Designing a minibinder against the DNA repair protein RadC

The target is the DNA repair protein RadC from Alphaproteobacteria.

Target sequence: MELSDVAPDRAWDLASPGSACALRDGSVLVELLRSFGSDATIWARKLAERFGSTAGVLAATPAALERVLGAGNPAIRHIFMVRHVMLHVLRAEAAKAPVLGTSEGLIDYLFADMAYLPVERLRVLFLNSKNRLLSDELVSDGSVNEAPFYPREIMRRALEVGATALILAHNHPSGDPQPSDADIRATRRVAEAGRALDIRLHDHVIVARSGWSSLRMLGLI

Starting binder: MAGDDRMTRILAKVLLALLRELLPPSDARDEIIEAFERHYRENGDAGRPEALHAISILAAAAASGRRSRSRFRRYLRFFRRNFPGLRLDFR

Co-folded model of the target and the binder:
């Protein structure tokens, strides 16, 4: 590397072999918090002990983060901003092409959104006739005990946004993406309602820490 | 383990997408982004924390000197030397 390449960009200081070696021994959490200097290592260790992984930290509630780091800790807002930016980018990437239940872009988005959540979150993706994303709507964030996919509400929203197709998505906090009998029955009820309105159910995707499943690929719809 | 590996790849994907948005189009930009994208296509989870760290260094470099520089080929050579597990190659 030439010295002239370093002078305007300080970036080479960050790219030095010493910096690279130090970070190879660190965790992803330390990297995410690096702007906090020496506190980054301390806070990352506390977070790793409590949440077990970077994914768990990004999925944590404000209250859970405060319990670990203390109220008002600036890393809390930073973690939420990282999560917000991540989900924004992933949704935009998933929407660049026609949406399929098993496309890598959609799976990455759904995984980042809900695979590590401690409660079930349900989403519906509404699509036009070219399978382009019209809207991505939260049906449940786990704030109630009962949050099934209600066909009447889903069809009402589909008609309001002009959707001709949809994909259902949710997570299993257990870590096992296999559909339950209740999942299968609820999916079939939505498919039946859509058939009457010429709105196709393309898939139901279940994400979890260990992986994901597609009810269409499993032959269950 | 597998879930952490996927999240690390997802974070790398997000950073590369942001680099594409933040940097002016150039052959050098496209070559280095493609090299990292190819790395993940061919290796999956290999070098996961190291790859994320290398991409974050590129992002910091881009933020400090973004408009003026067709120097990403030098960054690729630097990354090959200092992060050999990544196997970053030109097309």
């Amino acid at each position: 590397m030439e010295l002239s390449d370093v002078a305007p960009d300080r970036a080479w200081d960050l790219a030095s072999p010493g910096s690279a070696c130090a970070l190879r021994d660190g965790s992803v959490l330390v990297e995410l918090l690096r702007s906090f200097g020496s506190d980054a290592t301390i806070w990352a260790r506390k977070l790793a002990e409590r949440f077990g992984s970077t994914a768990g930290v990004l999925a944590a509630t404000p209250a859970a983060l405060e319990r670990v780091l203390g109220a008002g800790n600036p890393a809390i807002r930073h973690i939420f901003m990282v999560r917000h930016v991540m989900l924004h980018v992933l949704r935009a990437e998933a929407a660049k092409a026609p949406v399929l239940g098993t496309s890598e872009g959609l799976i990455d988005y759904l995984f980042a959104d809900m695979a590590y959540l401690p409660v079930e979150r349900l989403r519906v993706l509404f699509l036009n006739s070219k399978n382009r994303l019209l809207s991505d709507e939260l049906v449940s964030d786990g704030s109630v005990n009962e949050a099934p996919f209600y066909p009447r509400e889903i069809m009402r929203r589909a008609l309001e946004v002009g959707a001709t197709a949809l994909i259902l998505a949710h997570n299993h906090p257990s870590g096992d993406p296999q559909p339950s009998d209740a999942d299968i029955r609820a999916t079939r009820r939505v498919a039946e309602a859509g058939r009457a309105l010429d709105i196709r159910l393309h898939d139901h995707v279940i994400v979890a820490r260990s992986g994901w499943s597609s009810l269409r690929m499993l032959g269950l719809i | 383990m597998a879930g952490d590996d996927r999240m690390t790849r997802i974070l790398a994907k997000v950073l590369l997408a942001l680099l594409r948005e933040l940097l002016p189009p150039s052959d050098a930009r496209d070559e280095i982004i493609e090299a990292f994208e190819r790395h993940y296509r061919e290796n999956g989870d290999a070098g996961r924390p190291e790859a994320l760290h290398a991409i974050s260094i590129l992002a910091a470099a881009a933020a400090s000197g973004r408009r003026s520089r067709s120097r990403f080929r030098r960054y690729l050579r630097f990354f090959r030397r200092n992060f050999p597990g990544l196997r970053l190659d030109f097309r």

Every effect reported here rests on a computer model's assessment of the interface, so structures and outcomes alike are predicted rather than measured.

1. What happens with D4->H and I10->P, both in the binder's first helix? Prediction: The pair is expected to hurt. Neither this variant nor the starting design has a reliable placement on the target, so there are no contacts to compare. Proline lacks a backbone hydrogen-bond donor and may disrupt the helix, though its effect cannot be separated from that of H4. The starting design remains the reference, the best design so far.

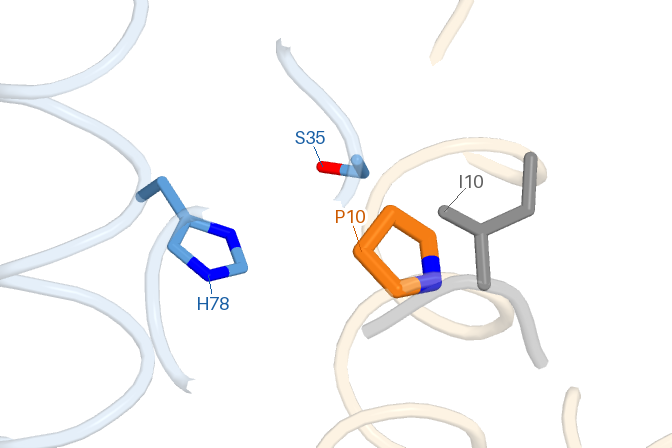
I10->P near target S35 and H78, with the designs superimposed, the old side chain in gray, the new one in orange and target residues in blue. Each close-up shows one of several predicted models, with close polar atoms joined by dashes; the discussion ignores those that don't recur across predictions.

2. How does the binder respond to S64->H in its third helix and R74->H in its fourth? Prediction: Little difference is expected. A small polar side chain and a long positive one both become mostly neutral rings, and the binder's position stays uncertain. Neither change is kept.

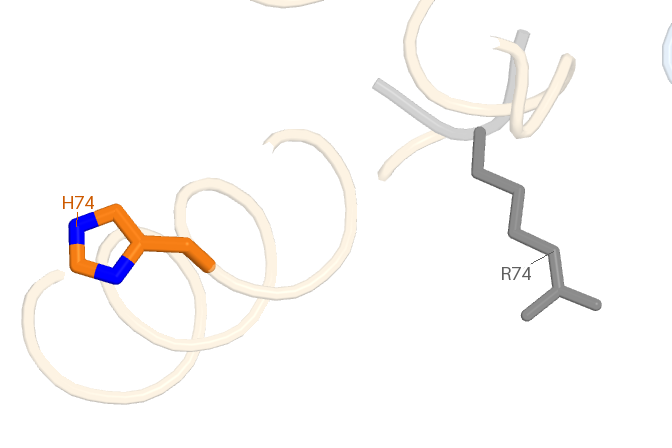
R74->H in the superimposed designs, with no target residue near enough to draw.

3. What about R6->E in the first helix with S56->Y in the third? Prediction: These changes are expected to hurt. One reverses a charge and the other puts a large aromatic ring in place of a small side chain. Either could be responsible, and without a dependable model of the complex, contacts cannot settle it. The reference keeps R6 and S56.

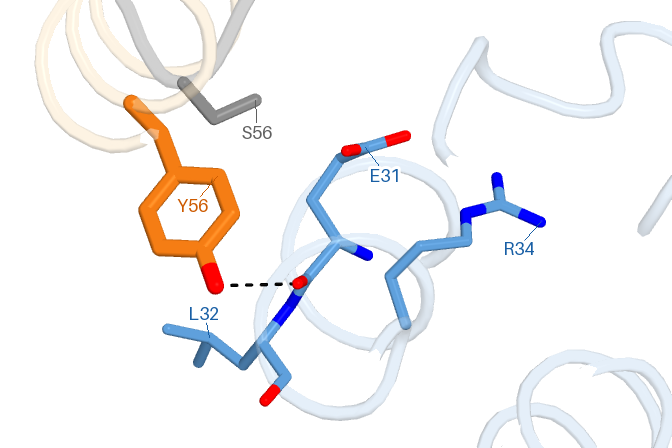
S56->Y beside target E31, L32 and R34.

4. What does V14->T do by itself in the first helix? Prediction: It is expected to hurt, and V14 stays. Threonine has nearly the shape of valine but replaces a methyl group with a hydroxyl. Losing nonpolar surface may be a cost in this design, although both versions are too poorly placed to show where.

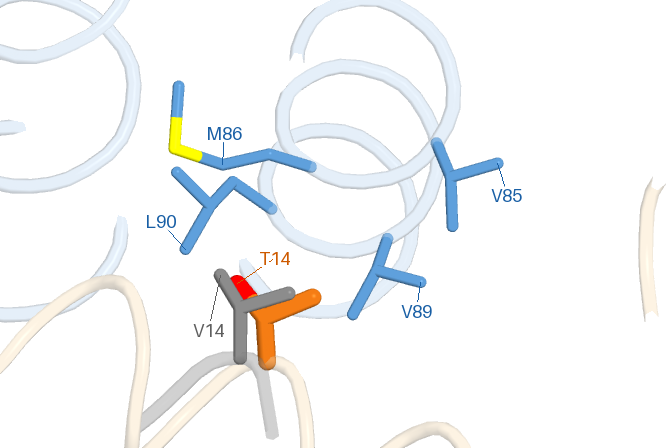
V14->T with target V85, M86, V89 and L90.

5. How does I10->K fare alongside F83->M in a binder loop? Prediction: Together they are expected to hurt. Lysine brings charge to a hydrophobic position in the first helix, while methionine replaces a rigid ring with a flexible chain. There is still no trustworthy binding arrangement to explain the result, and the variant is dropped.

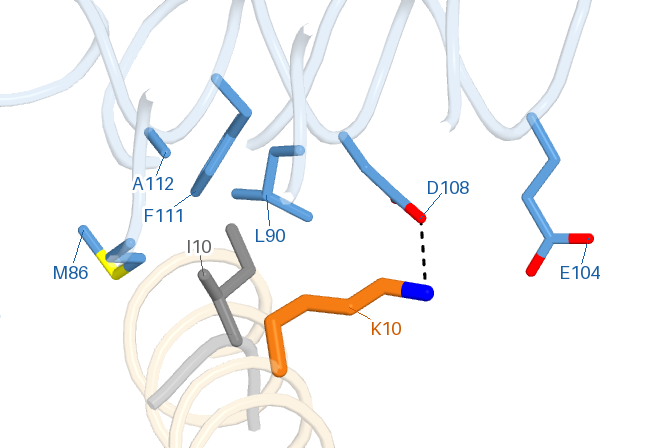
I10->K among target M86, L90, E104, D108, F111 and A112.

6. What comes of A2->P, L19->I and L22->F, all in the first helix? Prediction: The expected effect is neutral. In the variant, P2 only grazes target R209 and S210, and neither I19 nor F22 holds a contact with the target. These side chains appear to add little to the interface, and the starting design is still the reference.

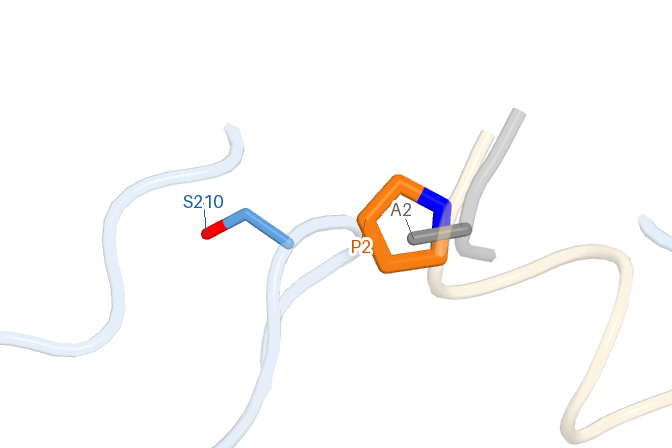
A2->P next to target S210.

7. What if the third helix takes H53->R and A60->E? Prediction: This combination is expected to help. Where the reference has no reliable placement, R53 now lies against target E31 and forms a salt bridge with it, despite the positive charge of target R34 nearby. E60 rests against target H78 and hydrogen-bonds to it. Long side chains with complementary polar ends plausibly help locate the helix, though neither can be credited alone. Both carry forward in the new reference.

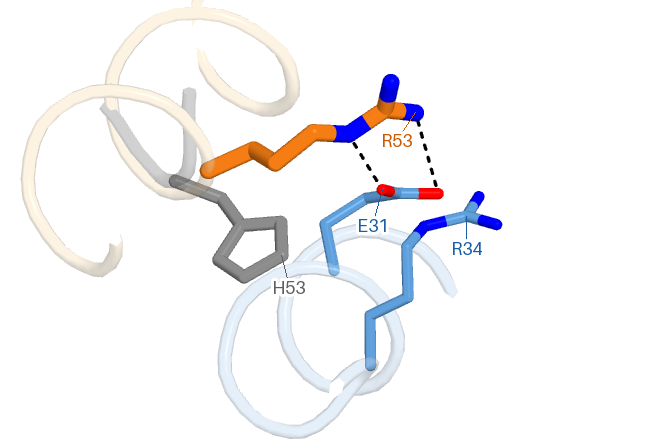
H53->R with target E31 and R34, shown with the designs superimposed.

8. What follows from M7->L in the first helix and P49->H in the third? Prediction: They are expected to hurt. In the reference, M7 contacts target A55 and F111, and P49 sits against target V28. The variant can no longer be placed with confidence. Branched leucine may fit less well than flexible methionine, or the larger, more polar histidine may suit the valine less well than proline does. Both changes are discarded.

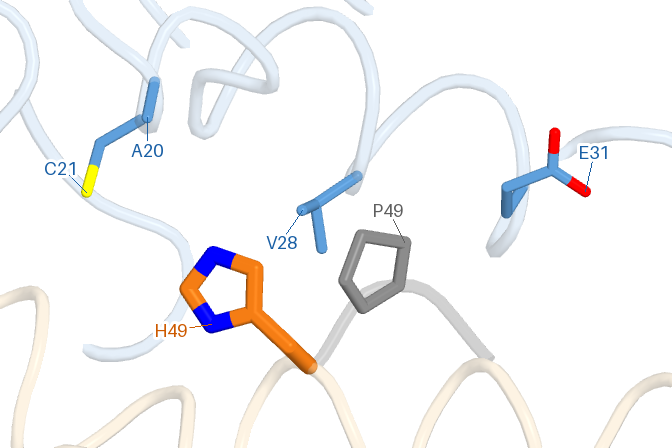
P49->H in the superimposed designs, near target A20, C21, V28 and E31.

9. What is the effect of A17->Y in the first helix? Prediction: The tyrosine is expected to help. Alanine only just reaches target V89 and E93, whereas the ring settles against V89, A92 and E93. It probably covers a stretch of target helix that alanine leaves open. This lone change comes out ahead even though binder M7 loses contact with target F111, and binder A59 with target V82. Y17 joins the reference.

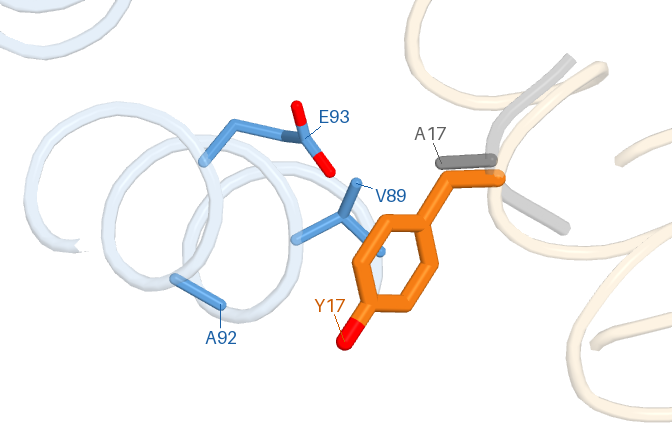
A17->Y alongside target V89, A92 and E93.

10. Where do G3->A in the first helix and L52->M in the third lead? Prediction: The two are expected to help. Like the glycine, A3 only skims target F111, Y116 and R209, and M52 keeps the leucine's contacts with target V28 and L32. Elsewhere, binder P49 gains target S27 while binder I10 loses target M86. These contacts offer no clear explanation, but alanine may steady the helix, or methionine may adapt better to the nonpolar patch. This variant becomes the reference.

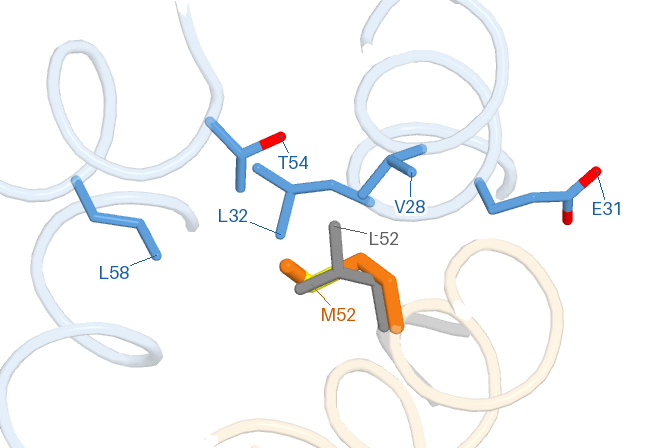
L52->M with target V28, E31, L32, T54 and L58.

11. How does V14->T behave in this reference, paired with G85->A in a binder loop? Prediction: No real change is expected. V14 lies against target M86, V89 and L90, and threonine keeps M86 and V89 but loses L90. Binder position 85 has no lasting target contact in either form. Binder I10 regains target M86, and binder E60 regains its packing and hydrogen bond with target H78, while binder R6 loses target I107 and binder K13 loses target E93. These shifts may cancel out, so the earlier cost of threonine could depend on the rest of the design. Neither change is adopted.

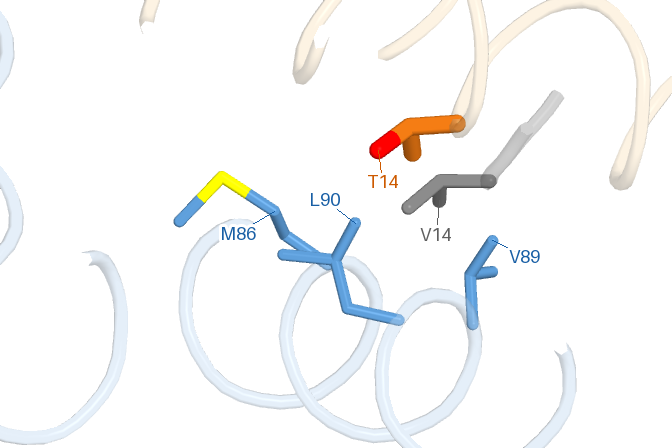
V14->T facing target M86, V89 and L90.

12. Does D45->T in the third helix matter? Prediction: It is expected to leave things much as they are. Neither side chain makes a persistent target contact in this comparison, which may be why removing the charge has so little effect. D45 is retained.

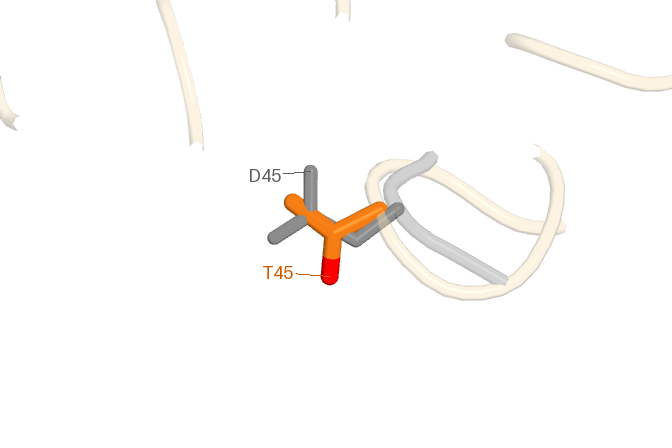
D45->T, with no target residue within drawing range.

13. What happens with L11->Y in the first helix and A59->W in the third? Prediction: This variant is expected to hurt a great deal. Y11 presses against target M86, which leucine only brushes, and W59 adds target V82 to alanine's contacts with M81 and V85. Binder M7 also picks up target F111 and Y116, and binder I10 picks up target A112. However, binder E60 and A63 both come away from target M81. One reading is that the extra bulk props up the third helix, though either ring could be at fault. Added contacts need not mean a better fit, and the reference stands.

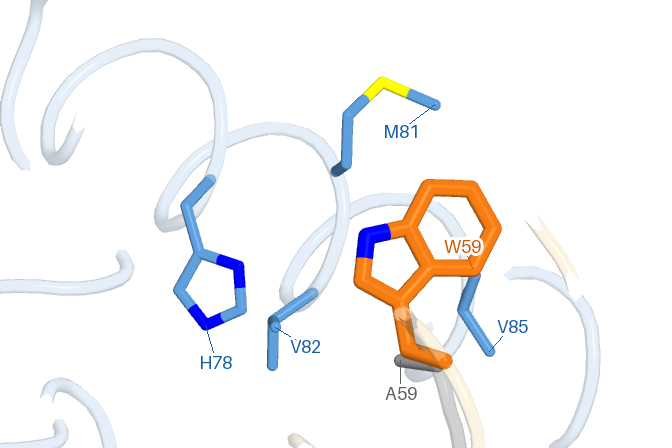
A59->W near target H78, M81, V82 and V85, with the designs superimposed.

14. What about R91->D at the binder's C-terminus? Prediction: The charge reversal is expected to make no appreciable difference. This loop position does not engage the target consistently as arginine or as aspartate, so its charge probably matters little to the interface. The reference keeps R91.

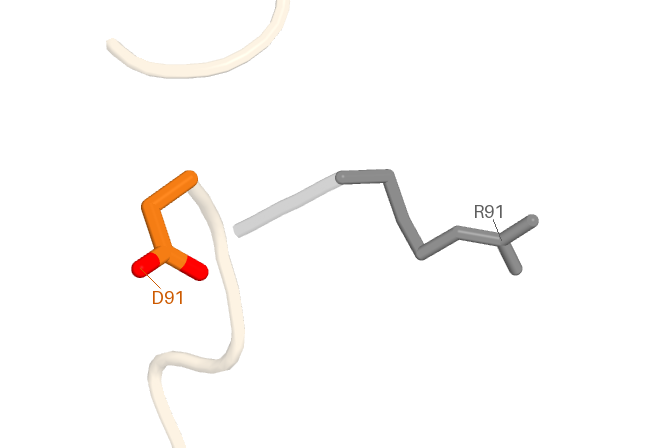
R91->D in the superimposed designs, with no target residue close enough to appear.

15. How do A3->I in the first helix and A46->D and I57->M in the third play out? Prediction: As a group they are expected to help. A3 lightly touches target F111, Y116 and R209, while I3 grazes only R209. Binder positions 46 and 57 hold no target contact before or after. The contact gained is elsewhere, between binder L11 and target M86, so the benefit may come indirectly from how the helices settle. No single change can be credited, and all three enter the reference.

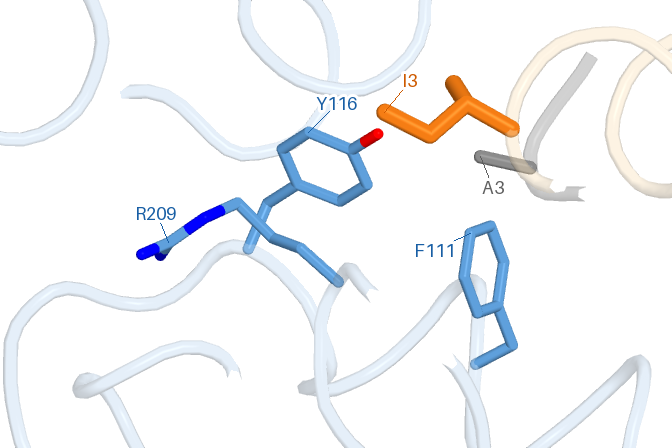
A3->I with target F111, Y116 and R209.

16. What does I55->H do in the third helix? Prediction: It is expected to hurt severely. The isoleucine makes only glancing contact with target V82 and M86, yet with histidine the binder loses its reliable placement. A polar ring may be poorly tolerated beside that nonpolar surface, or it may disturb the binder's own packing. I55 stays.

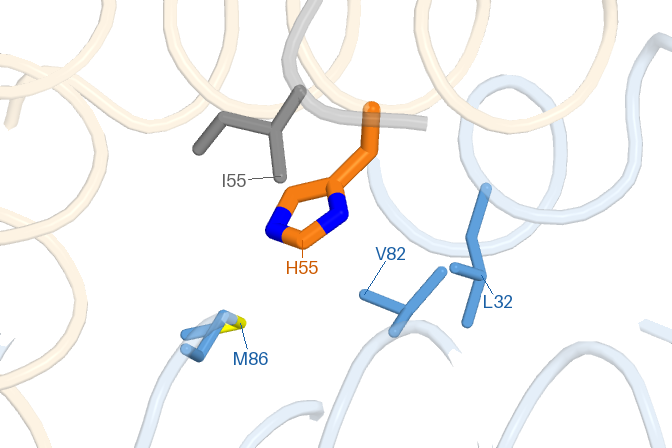
I55->H in the superimposed designs, near target L32, V82 and M86.

The best design overall is variant 15, which differs from the start by G3->I, A17->Y, A46->D, L52->M, H53->R, I57->M and A60->E. It is predicted to be far better than the starting binder, and its interface is modelled with confidence.

Final binder: MAIDDRMTRILAKVLLYLLRELLPPSDARDEIIEAFERHYRENGDDGRPEAMRAISMLAEAAASGRRSRSRFRRYLRFFRRNFPGLRLDFR

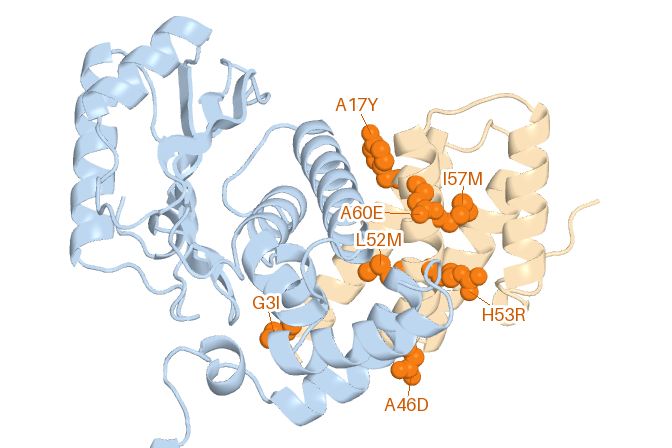
The final complex, with the target in pale blue, the binder in pale orange and side chains that differ from the start as orange spheres.

The predictions favor a binder that covers RadC's nonpolar helical surface with two helices. On the binder's first helix, hydrophobic M7, I10, L11, V14 and L18 together meet target A55, V85, M86, V89, L90 and F111. An aromatic ring at binder position 17, reaching target V89, A92 and E93, has the clearest support as an individual gain. Positive side chains at binder positions 6, 9 and 13 pair with target D108.

On the binder's third helix, the models favor nonpolar P49 and M52 against target V28, small A59 and A63 against target M81, and a hydrophobic residue at position 55. Polar contacts border this patch: binder R53 pairs with target E31, binder R48 with target D25 and, in the final model, binder D45 with target R24, although threonine was tolerated there earlier. Binder S56 hydrogen-bonds to target H78 and the backbone of target L32, while binder E60 lies against target H78 and M81.

The predictions argue most strongly against histidine at binder position 55 and against large rings placed together at 11 and 59. Proline or lysine at 10, glutamate at 6, tyrosine at 56, leucine at 7 and histidine at 49 also warrant caution, though each appears only in an unfavorable pair of changes.